Biochemist: The target is a truncated form of Antigen 43, a surface protein of Escherichia coli, and the binder is a nanobody.

The target sequence is: MNTTLDNRGEQWVHGGGKAAGTIINQDGYQTIKHGGLATGTIVNTGAEGGPESENVSSGQMVGGTAESTTINKNGRQVIWSSGMARDTLIYAGGDQTVHGEAHNTRLEGGNQYVHNGGTATETLINRDGWQVIKEGGTCRAYHHQPERKAAGECRR

The starting nanobody is: QVQLVESGGGLVQAGGSLRLSCAASGRISSIIYMGWFRQAPGKEREFVAVVDTGDGHADYAHSVKGRFTISRDNAKNTVYLQMNSLKPEDTAVYYCAVYVFDRGRGFSEYWGQGTQVTVSS

Computed backbone of the complex, before any changes:
Amino acid sequence: MNTTLDNRGEQWVHGGGKAAGTIINQDGYQTIKHGGLATGTIVNTGAEGGPESENVSSGQMVGGTAESTTINKNGRQVIWSSGMARDTLIYAGGDQTVHGEAHNTRLEGGNQYVHNGGTATETLINRDGWQVIKEGGTCRAYHHQPERKAAGECRR
Amino acid sequence: QVQLVESGGGLVQAGGSLRLSCAASGRISSIIYMGWFRQAPGKEREFVAVVDTGDGHADYAHSVKGRFTISRDNAKNTVYLQMNSLKPEDTAVYYCAVYVFDRGRGFSEYWGQGTQVTVSS
Repeated sequence: MNTTLDNRGEQWVHGGGKAAGTIINQDGYQTIKHGGLATGTIVNTGAEGGPESENVSSGQMVGGTAESTTINKNGRQVIWSSGMARDTLIYAGGDQTVHGEAHNTRLEGGNQYVHNGGTATETLINRDGWQVIKEGGTCRAYHHQPERKAAGECRR
Repeated sequence: QVQLVESGGGLVQAGGSLRLSCAASGRISSIIYMGWFRQAPGKEREFVAVVDTGDGHADYAHSVKGRFTISRDNAKNTVYLQMNSLKPEDTAVYYCAVYVFDRGRGFSEYWGQGTQVTVSS
């Protein structure tokens, strides 16, 4: 079932619950609680600004599982330590914060931040995207990229 | 919209315990997560623990799992961090953080002023 979150809409995917094809616009957010699953979520441009100061963005909070999420400009995905995201696509101006697991993330100008205890596996970095591995973060190259010299080596 | 007051920090010997508190006031019905981060001298701020305000599910950094417990007192709108088996490497300023959805402002974060925890050998 497709759901569009406009005008600061919100969606909660509870344990055992599933959401497919959610479109988040205009500073809305989706929370995937422990045991919940969301597939095909698109996080679109919010209002003016970015994730820093008081500027507001659209967001996905992942305590459960997110699959095939697209993060556009000013979109944000946060993966808690029990959370997992796979096949996330992140465009310029979007970012992913990893406290849990991120698999097969594709950065097309977007940024990935891997924090203490977080693991990013098979990240592909294109179009001046950035992977930032903070203290205690782990990066694993599951499939060798043309630009990488060895498995497990990660780019800044 | 959300004001955070931390307390409970201090000096403790290795192996000891401390309990941190963070009281939230203001627009507390909009808070979806409450948590703790810490920053040691010369290091970046790092995640410690977070609790879902709806169902009480907690997530922990690997470095503190099994030693720290986060909990929430719904009646007081207060989040606690029980820190057991403290080690010198736990020395840091501990910050309370809340994640908020506000229909007027959307998704945002609020931070406390921090409370010092010092663990001596």

Where on the target does it sit?

Structural biologist: On a face of strands bearing Tyr29, Thr31 and Met61, bordered by loops that supply Trp80, Lys33 and the acidic stretch from Pro51 to Ser57. Numbering runs sequentially along each chain, without an antibody scheme. Every structure and outcome here is a computed prediction, not a laboratory measurement.

Biochemist: What does D59Y, in CDR2, do?

Structural biologist: The modelled interface improves. Asp59 lies against the target's Trp80 and Ser81 and hydrogen-bonds to Ser82. Tyrosine gives up those serine contacts but rests against Gly63 as well as Trp80, perhaps covering more surface while keeping a polar tip. This variant becomes the parent, the design on which replacements are made and against which they are judged.

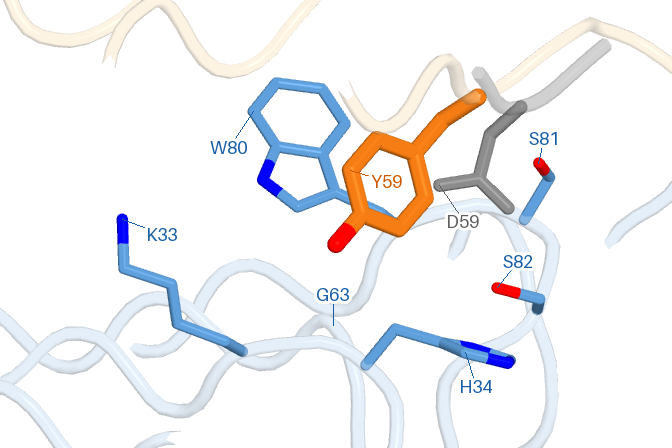
D59Y, with the old side chain gray, the new one orange, and target residues including Gly63, Trp80 and Ser82 blue. Only one of the repeated predictions is pictured each time, with dashes for its possible hydrogen bonds; a bond that most other predictions lack is treated as absent in the text.

Biochemist: How about S30R in CDR1?

Structural biologist: Predicted binding is essentially unchanged. Ser30 has no consistent partner, whereas arginine forms a salt bridge with the target's Glu10 and leans on Trp12. Meanwhile, the binder's Asp52 loses its packing against target Lys33, which may offset the gain. The parent keeps serine.

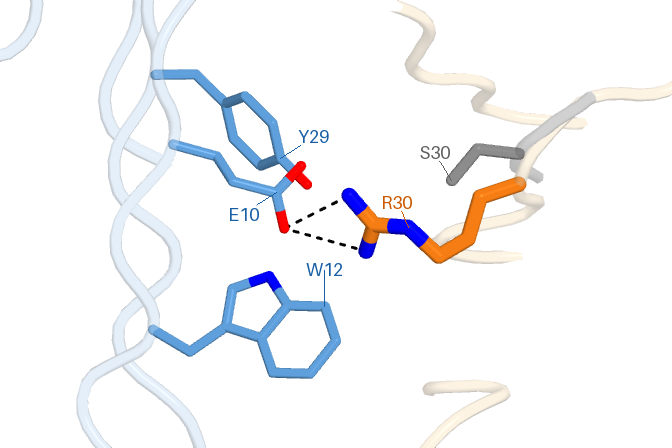
S30R beside target Glu10, Trp12 and Tyr29.

Biochemist: And Y33G, in the same loop?

Structural biologist: The modelled interface deteriorates sharply. Tyr33 spans the target's Thr31, Met61 and Trp80, and with glycine the nanobody can no longer be placed reliably. Removing the ring probably leaves a gap over this largely nonpolar patch, so tyrosine stays.

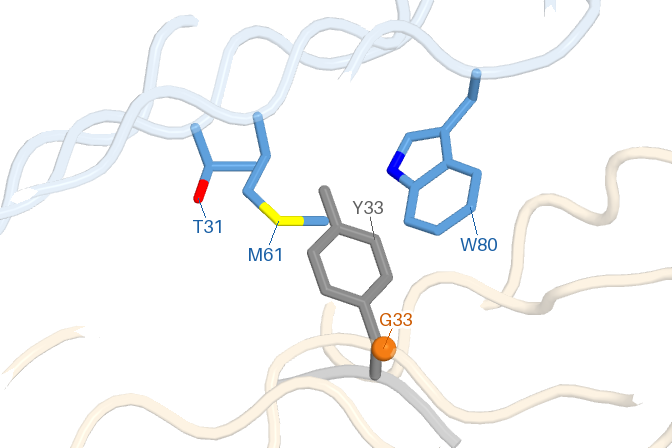
Y33G with target Thr31, Met61 and Trp80.

Biochemist: What happens with F101H and S108P together in CDR3?

Structural biologist: The pair is predicted to diminish binding greatly, and both are dropped. In the parent, Phe101 covers the target's Arg8, Gly9, Glu10 and Tyr29, while Ser108 only grazes target Asn55. The variant has no dependable placement. Histidine is more polar than phenylalanine, and proline restricts the backbone, but their effects cannot be separated here.

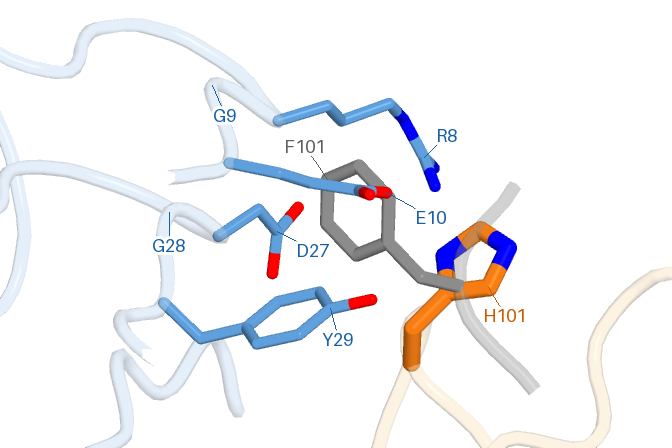
F101H among target residues including Arg8, Glu10 and Tyr29.

Biochemist: What about G106Y, also in CDR3?

Structural biologist: The modelled interface deteriorates. Gly106 brushes the target's Arg8 and Asp27, whereas tyrosine settles against its Gly50, Pro51 and Val56. Those added contacts don't explain the decline. The loop may need glycine's small size or flexibility, and the parent retains it.

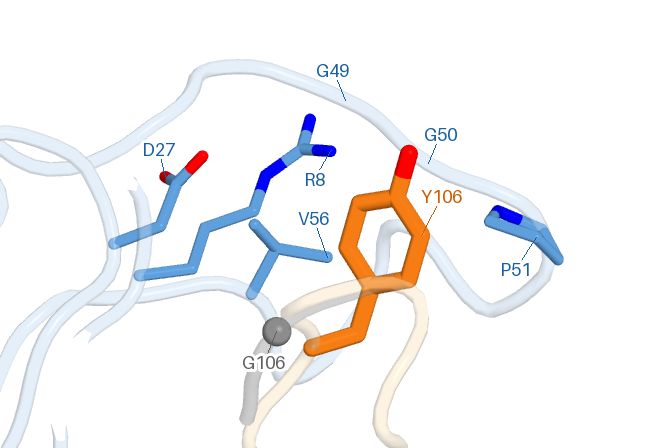
G106Y with target residues including Arg8, Asp27, Pro51 and Val56.

Biochemist: Back in CDR2, how does Y59A fare?

Structural biologist: It is predicted to diminish binding severely. A methyl group presumably cannot reproduce the way Tyr59 fits against the target's Gly63 and Trp80, nor make the original aspartate's hydrogen bonds. No convincing complex emerges, and Tyr59 remains.

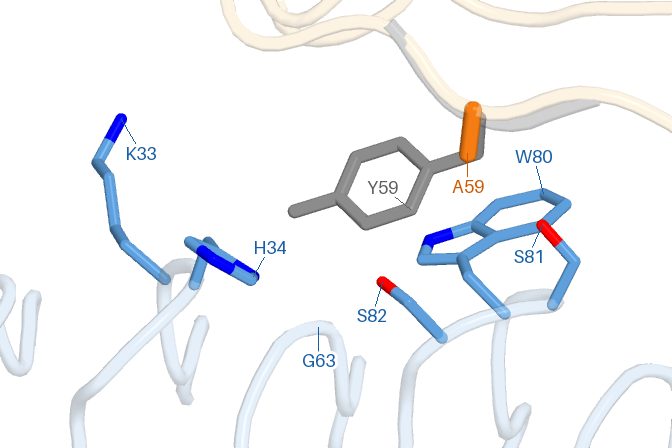
Y59A laid onto the parent's pose, near target Gly63, Trp80 and Ser82.

Biochemist: And F101T by itself in CDR3?

Structural biologist: The modelled interface holds about level. Threonine keeps the contact with target Tyr29 but loses Arg8, Gly9 and Glu10. Elsewhere, binder Gly106 gains a backbone hydrogen bond with target Asp27, and binder Glu44 and Phe107 pack against target Lys134 and Ser57, respectively. These adjustments may compensate, so a ring seems dispensable here. With no net gain, the parent keeps Phe101.

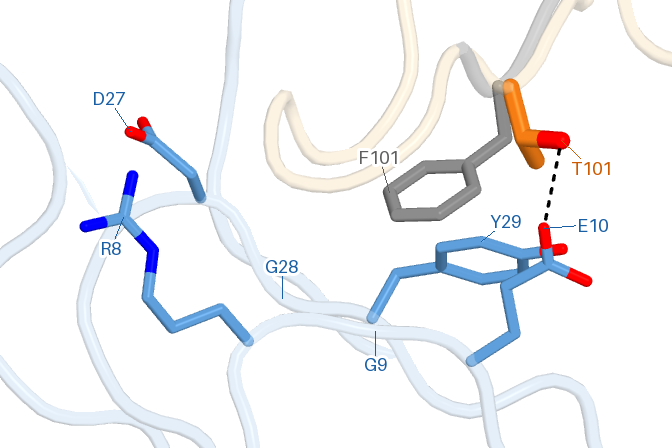
F101T near target Arg8, Gly9, Glu10 and Tyr29.

Biochemist: What comes of combining Y59L in CDR2 with G104S in CDR3?

Structural biologist: The modelled interface deteriorates badly, and neither is kept. The parent's Tyr59 lies against target Gly63 and Trp80, while its Gly104 just reaches target Arg8. The variant's position is too uncertain to assign contacts. Losing tyrosine is a plausible cause, given the alanine result, but serine could also disturb CDR3.

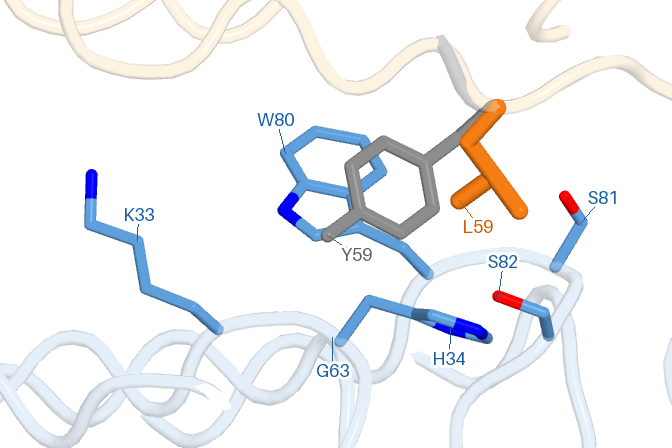
Y59L superimposed on the parent's pose, with target His34, Gly63 and Trp80.

Biochemist: What does the charge reversal E109R do in CDR3?

Structural biologist: It is predicted to boost binding. Glu109 has a salt bridge with target Arg76 and a backbone hydrogen bond with target Glu54, while arginine merely skims target Asn55, so the local contacts don't explain the gain. Farther away, binder Tyr33 gains a hydrogen bond to target Trp80, and the backbone of binder Arg103 gains one to target Arg8, although Phe101 loses target Gly9. The parent now carries D59Y and E109R.

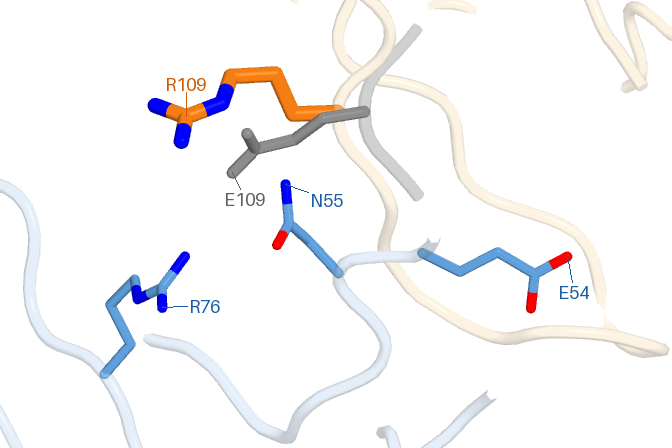
E109R alongside target Glu54, Asn55 and Arg76.

Biochemist: How does that parent respond to Y99M in CDR3?

Structural biologist: Its modelled interface deteriorates steeply. Tyr99 presses against the target's Met61 and Trp80, and the methionine variant finds no trustworthy arrangement. Methionine is hydrophobic, but a flexible chain may be a poor substitute for a broad, rigid ring. Tyr99 stays.

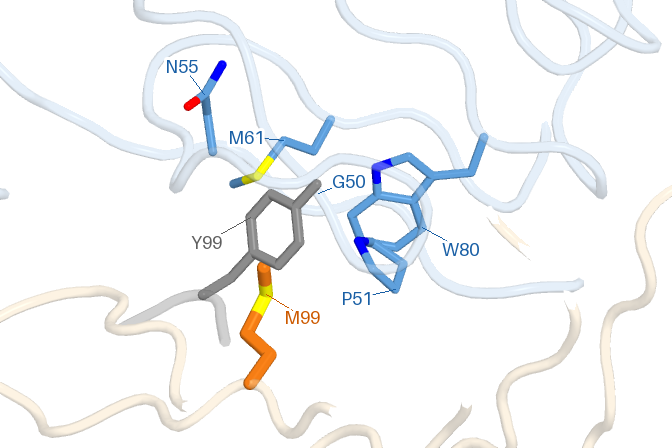
Y99M with target residues including Met61 and Trp80.

Biochemist: And V50T in CDR2?

Structural biologist: That is predicted to diminish binding strongly, so valine is retained. Val50 touches the target's Trp80, and with threonine the docking becomes uncertain. The side chains are nearly the same shape, which suggests that the cost lies in putting a hydroxyl where a methyl sits beside the tryptophan ring.

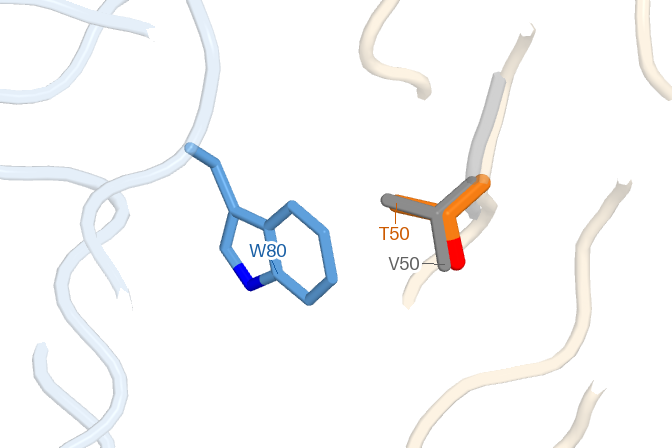
V50T laid onto the parent's pose beside target Trp80.

Biochemist: What about D52E, in the same loop?

Structural biologist: The modelled interface deteriorates. Asp52 both packs against target Lys33 and forms a salt bridge with it. Glutamate keeps the packing but loses the bridge, although the backbone of binder Thr53 picks up a hydrogen bond to that lysine. The extra methylene probably misplaces the charge, and the parent keeps aspartate.

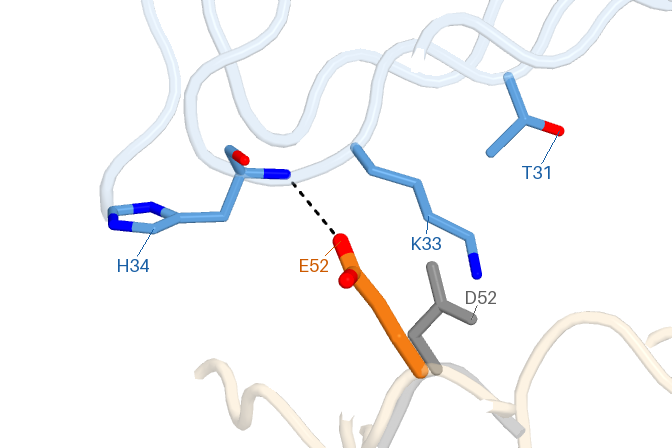
D52E near target Thr31, Lys33 and His34.

Biochemist: What is the effect of F107Y in CDR3?

Structural biologist: It is predicted to diminish binding drastically. Phe107 nestles against the target's Tyr29 and Met61, but the variant cannot be positioned with confidence. The added hydroxyl may lack room or a hydrogen-bonding partner there. Phenylalanine remains.

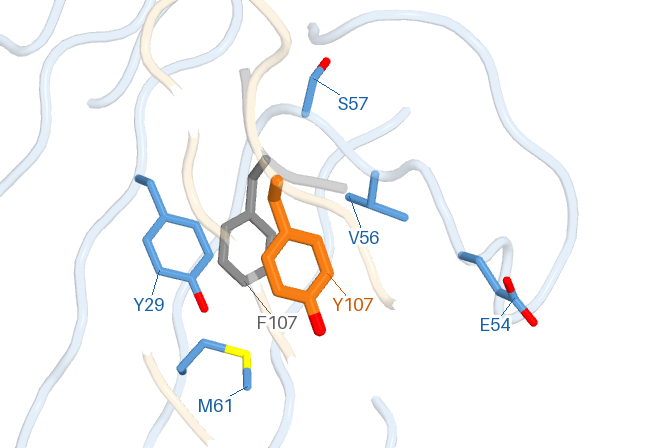
F107Y among target residues including Tyr29, Val56, Ser57 and Met61.

Biochemist: And the opposite exchange in CDR2, Y59F?

Structural biologist: The modelled interface deteriorates greatly, so Tyr59 is kept. Phenylalanine preserves the ring that meets target Gly63 and Trp80 in the parent, yet yields no reliable complex. That points to the hydroxyl. Aspartate and tyrosine both support a defined interface, while the alanine, leucine and phenylalanine variants do not, so this position may need a hydrogen-bonding group.

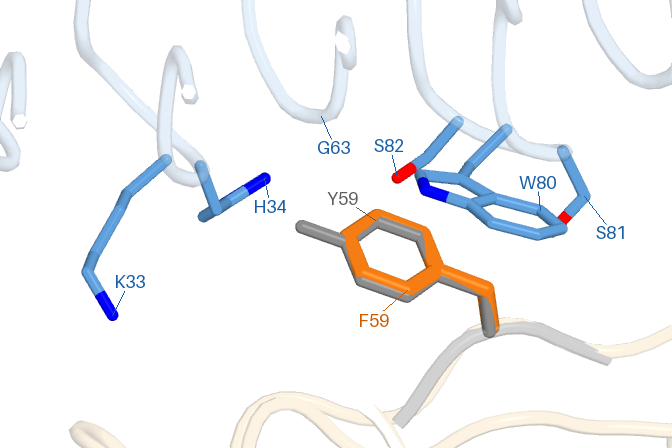
Y59F with target residues including His34, Gly63 and Trp80.

Biochemist: How does Y99I fare in CDR3?

Structural biologist: This replacement is predicted to diminish binding sharply and is set aside. With isoleucine in place of the ring lying on target Met61 and Trp80, the nanobody has no settled position. Together with the methionine result, this suggests that hydrophobicity alone is insufficient, though it doesn't distinguish a need for the ring from a need for its hydroxyl.

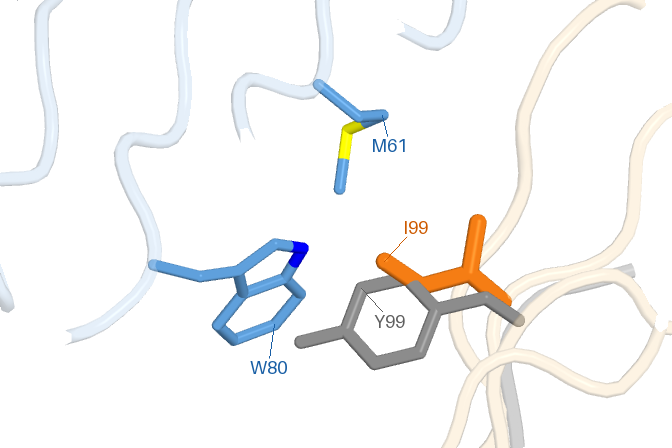
Y99I superimposed on the parent's pose, with target Met61 and Trp80.

Biochemist: What does G106Y do now that CDR3 carries Arg109?

Structural biologist: The modelled interface deteriorates severely. Gly106 still makes only glancing contact with the target's Arg8 and Asp27, and this time tyrosine gives no credible placement. Glycine is preferred in both backgrounds and stays, perhaps because it shapes the loop.

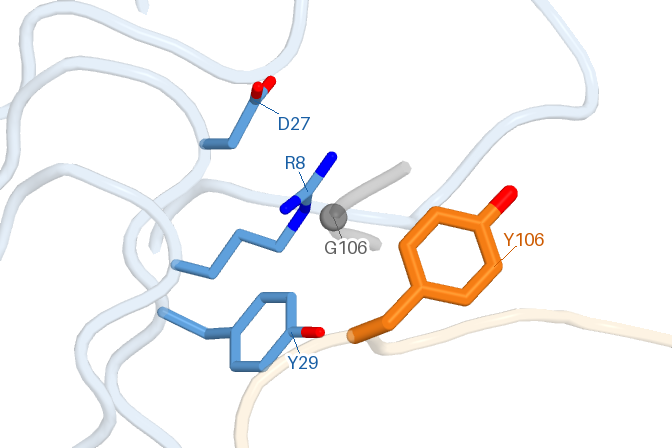
G106Y beside target Arg8, Asp27 and Tyr29.

Biochemist: What about G54E in CDR2 together with S108R in CDR3?

Structural biologist: The pair is predicted to boost binding greatly. The binder's Gly54 hardly reaches target Lys33, whereas glutamate forms a salt bridge with it and rests against target Trp12. Ser108 only brushes target Asn55 and Val56, whereas arginine lies along the target's own Glu54 and forms a salt bridge there. Binder Tyr33 also shifts its hydrogen bond from target Trp80 to Thr31. Each new side chain meets an opposite charge, which probably helps, but neither can take the credit alone. Both enter the parent.

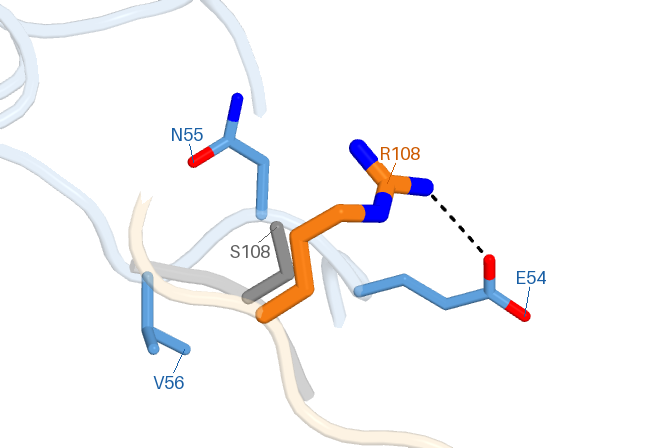
S108R with target Glu54, Asn55 and Val56.

Biochemist: And R109E, restoring the original CDR3 residue?

Structural biologist: The modelled interface deteriorates. In this parent, Arg109 hydrogen-bonds to the backbone of target Pro51, Glu52 and Ser53, and pairs backbone to backbone with target Glu54. Glutamate trades these for the old salt bridge with target Arg76. Binder Arg108 gains packing against target Asn55, but Phe107 loses its packing and backbone bond with target Val56, and binder His57 loses its hydrogen bond to target His34. Arginine can donate hydrogen bonds to backbone carbonyls, which likely suits this acidic loop, and it is retained.

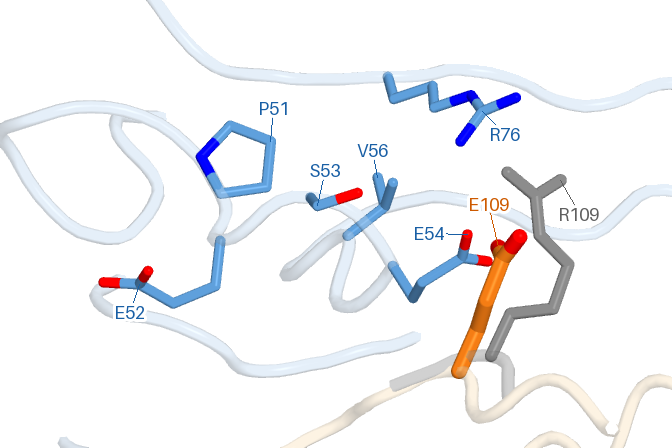
R109E near target Pro51, Glu52, Ser53, Glu54 and Arg76.

Biochemist: Which design comes out best overall?

Structural biologist: The one carrying G54E, D59Y, S108R and E109R. Its modelled interface improves greatly on the starting one and is predicted with confidence.

Its sequence is: QVQLVESGGGLVQAGGSLRLSCAASGRISSIIYMGWFRQAPGKEREFVAVVDTEDGHAYYAHSVKGRFTISRDNAKNTVYLQMNSLKPEDTAVYYCAVYVFDRGRGFRRYWGQGTQVTVSS

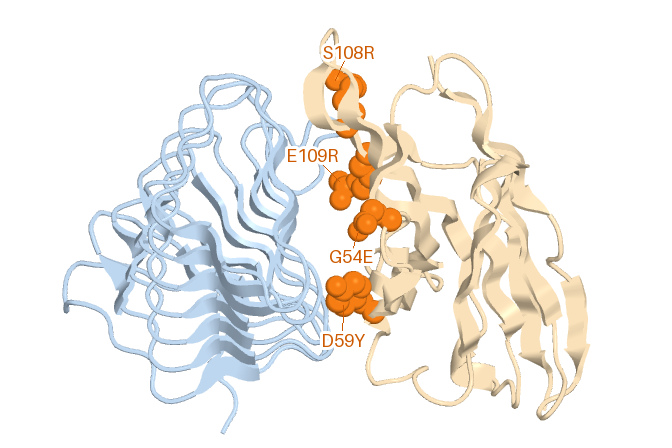
The whole final complex, with the target pale blue, the binder pale orange, and side chains that differ from the start as orange spheres.

Biochemist: So what does this target want from a binder?

Structural biologist: The predictions favor a closely fitted, mostly aromatic core over the target's Trp80, Met61 and Tyr29. On the binder, that means tyrosines at 33 and 99, nonpolar Val50, and phenylalanine at 107. Position 59 favors tyrosine, which in the final model hydrogen-bonds to the backbone of target His34. The binder's framework adds Phe47 against Trp80, while its Lys43 and Glu44 pair with target Glu135 and Lys134, though no variant tests these.

Around the core, the predictions favor complementary charges: binder Asp52 and Glu54 facing target Lys33, and binder Arg108 and Arg109 facing the target loop from Pro51 to Glu54. Binder positions 30 and 101 appear more tolerant. The predictions argue against removing the core's rings, adding a hydroxyl at 50 or 107, removing the one at 59, lengthening Asp52, or putting a bulky ring at 106.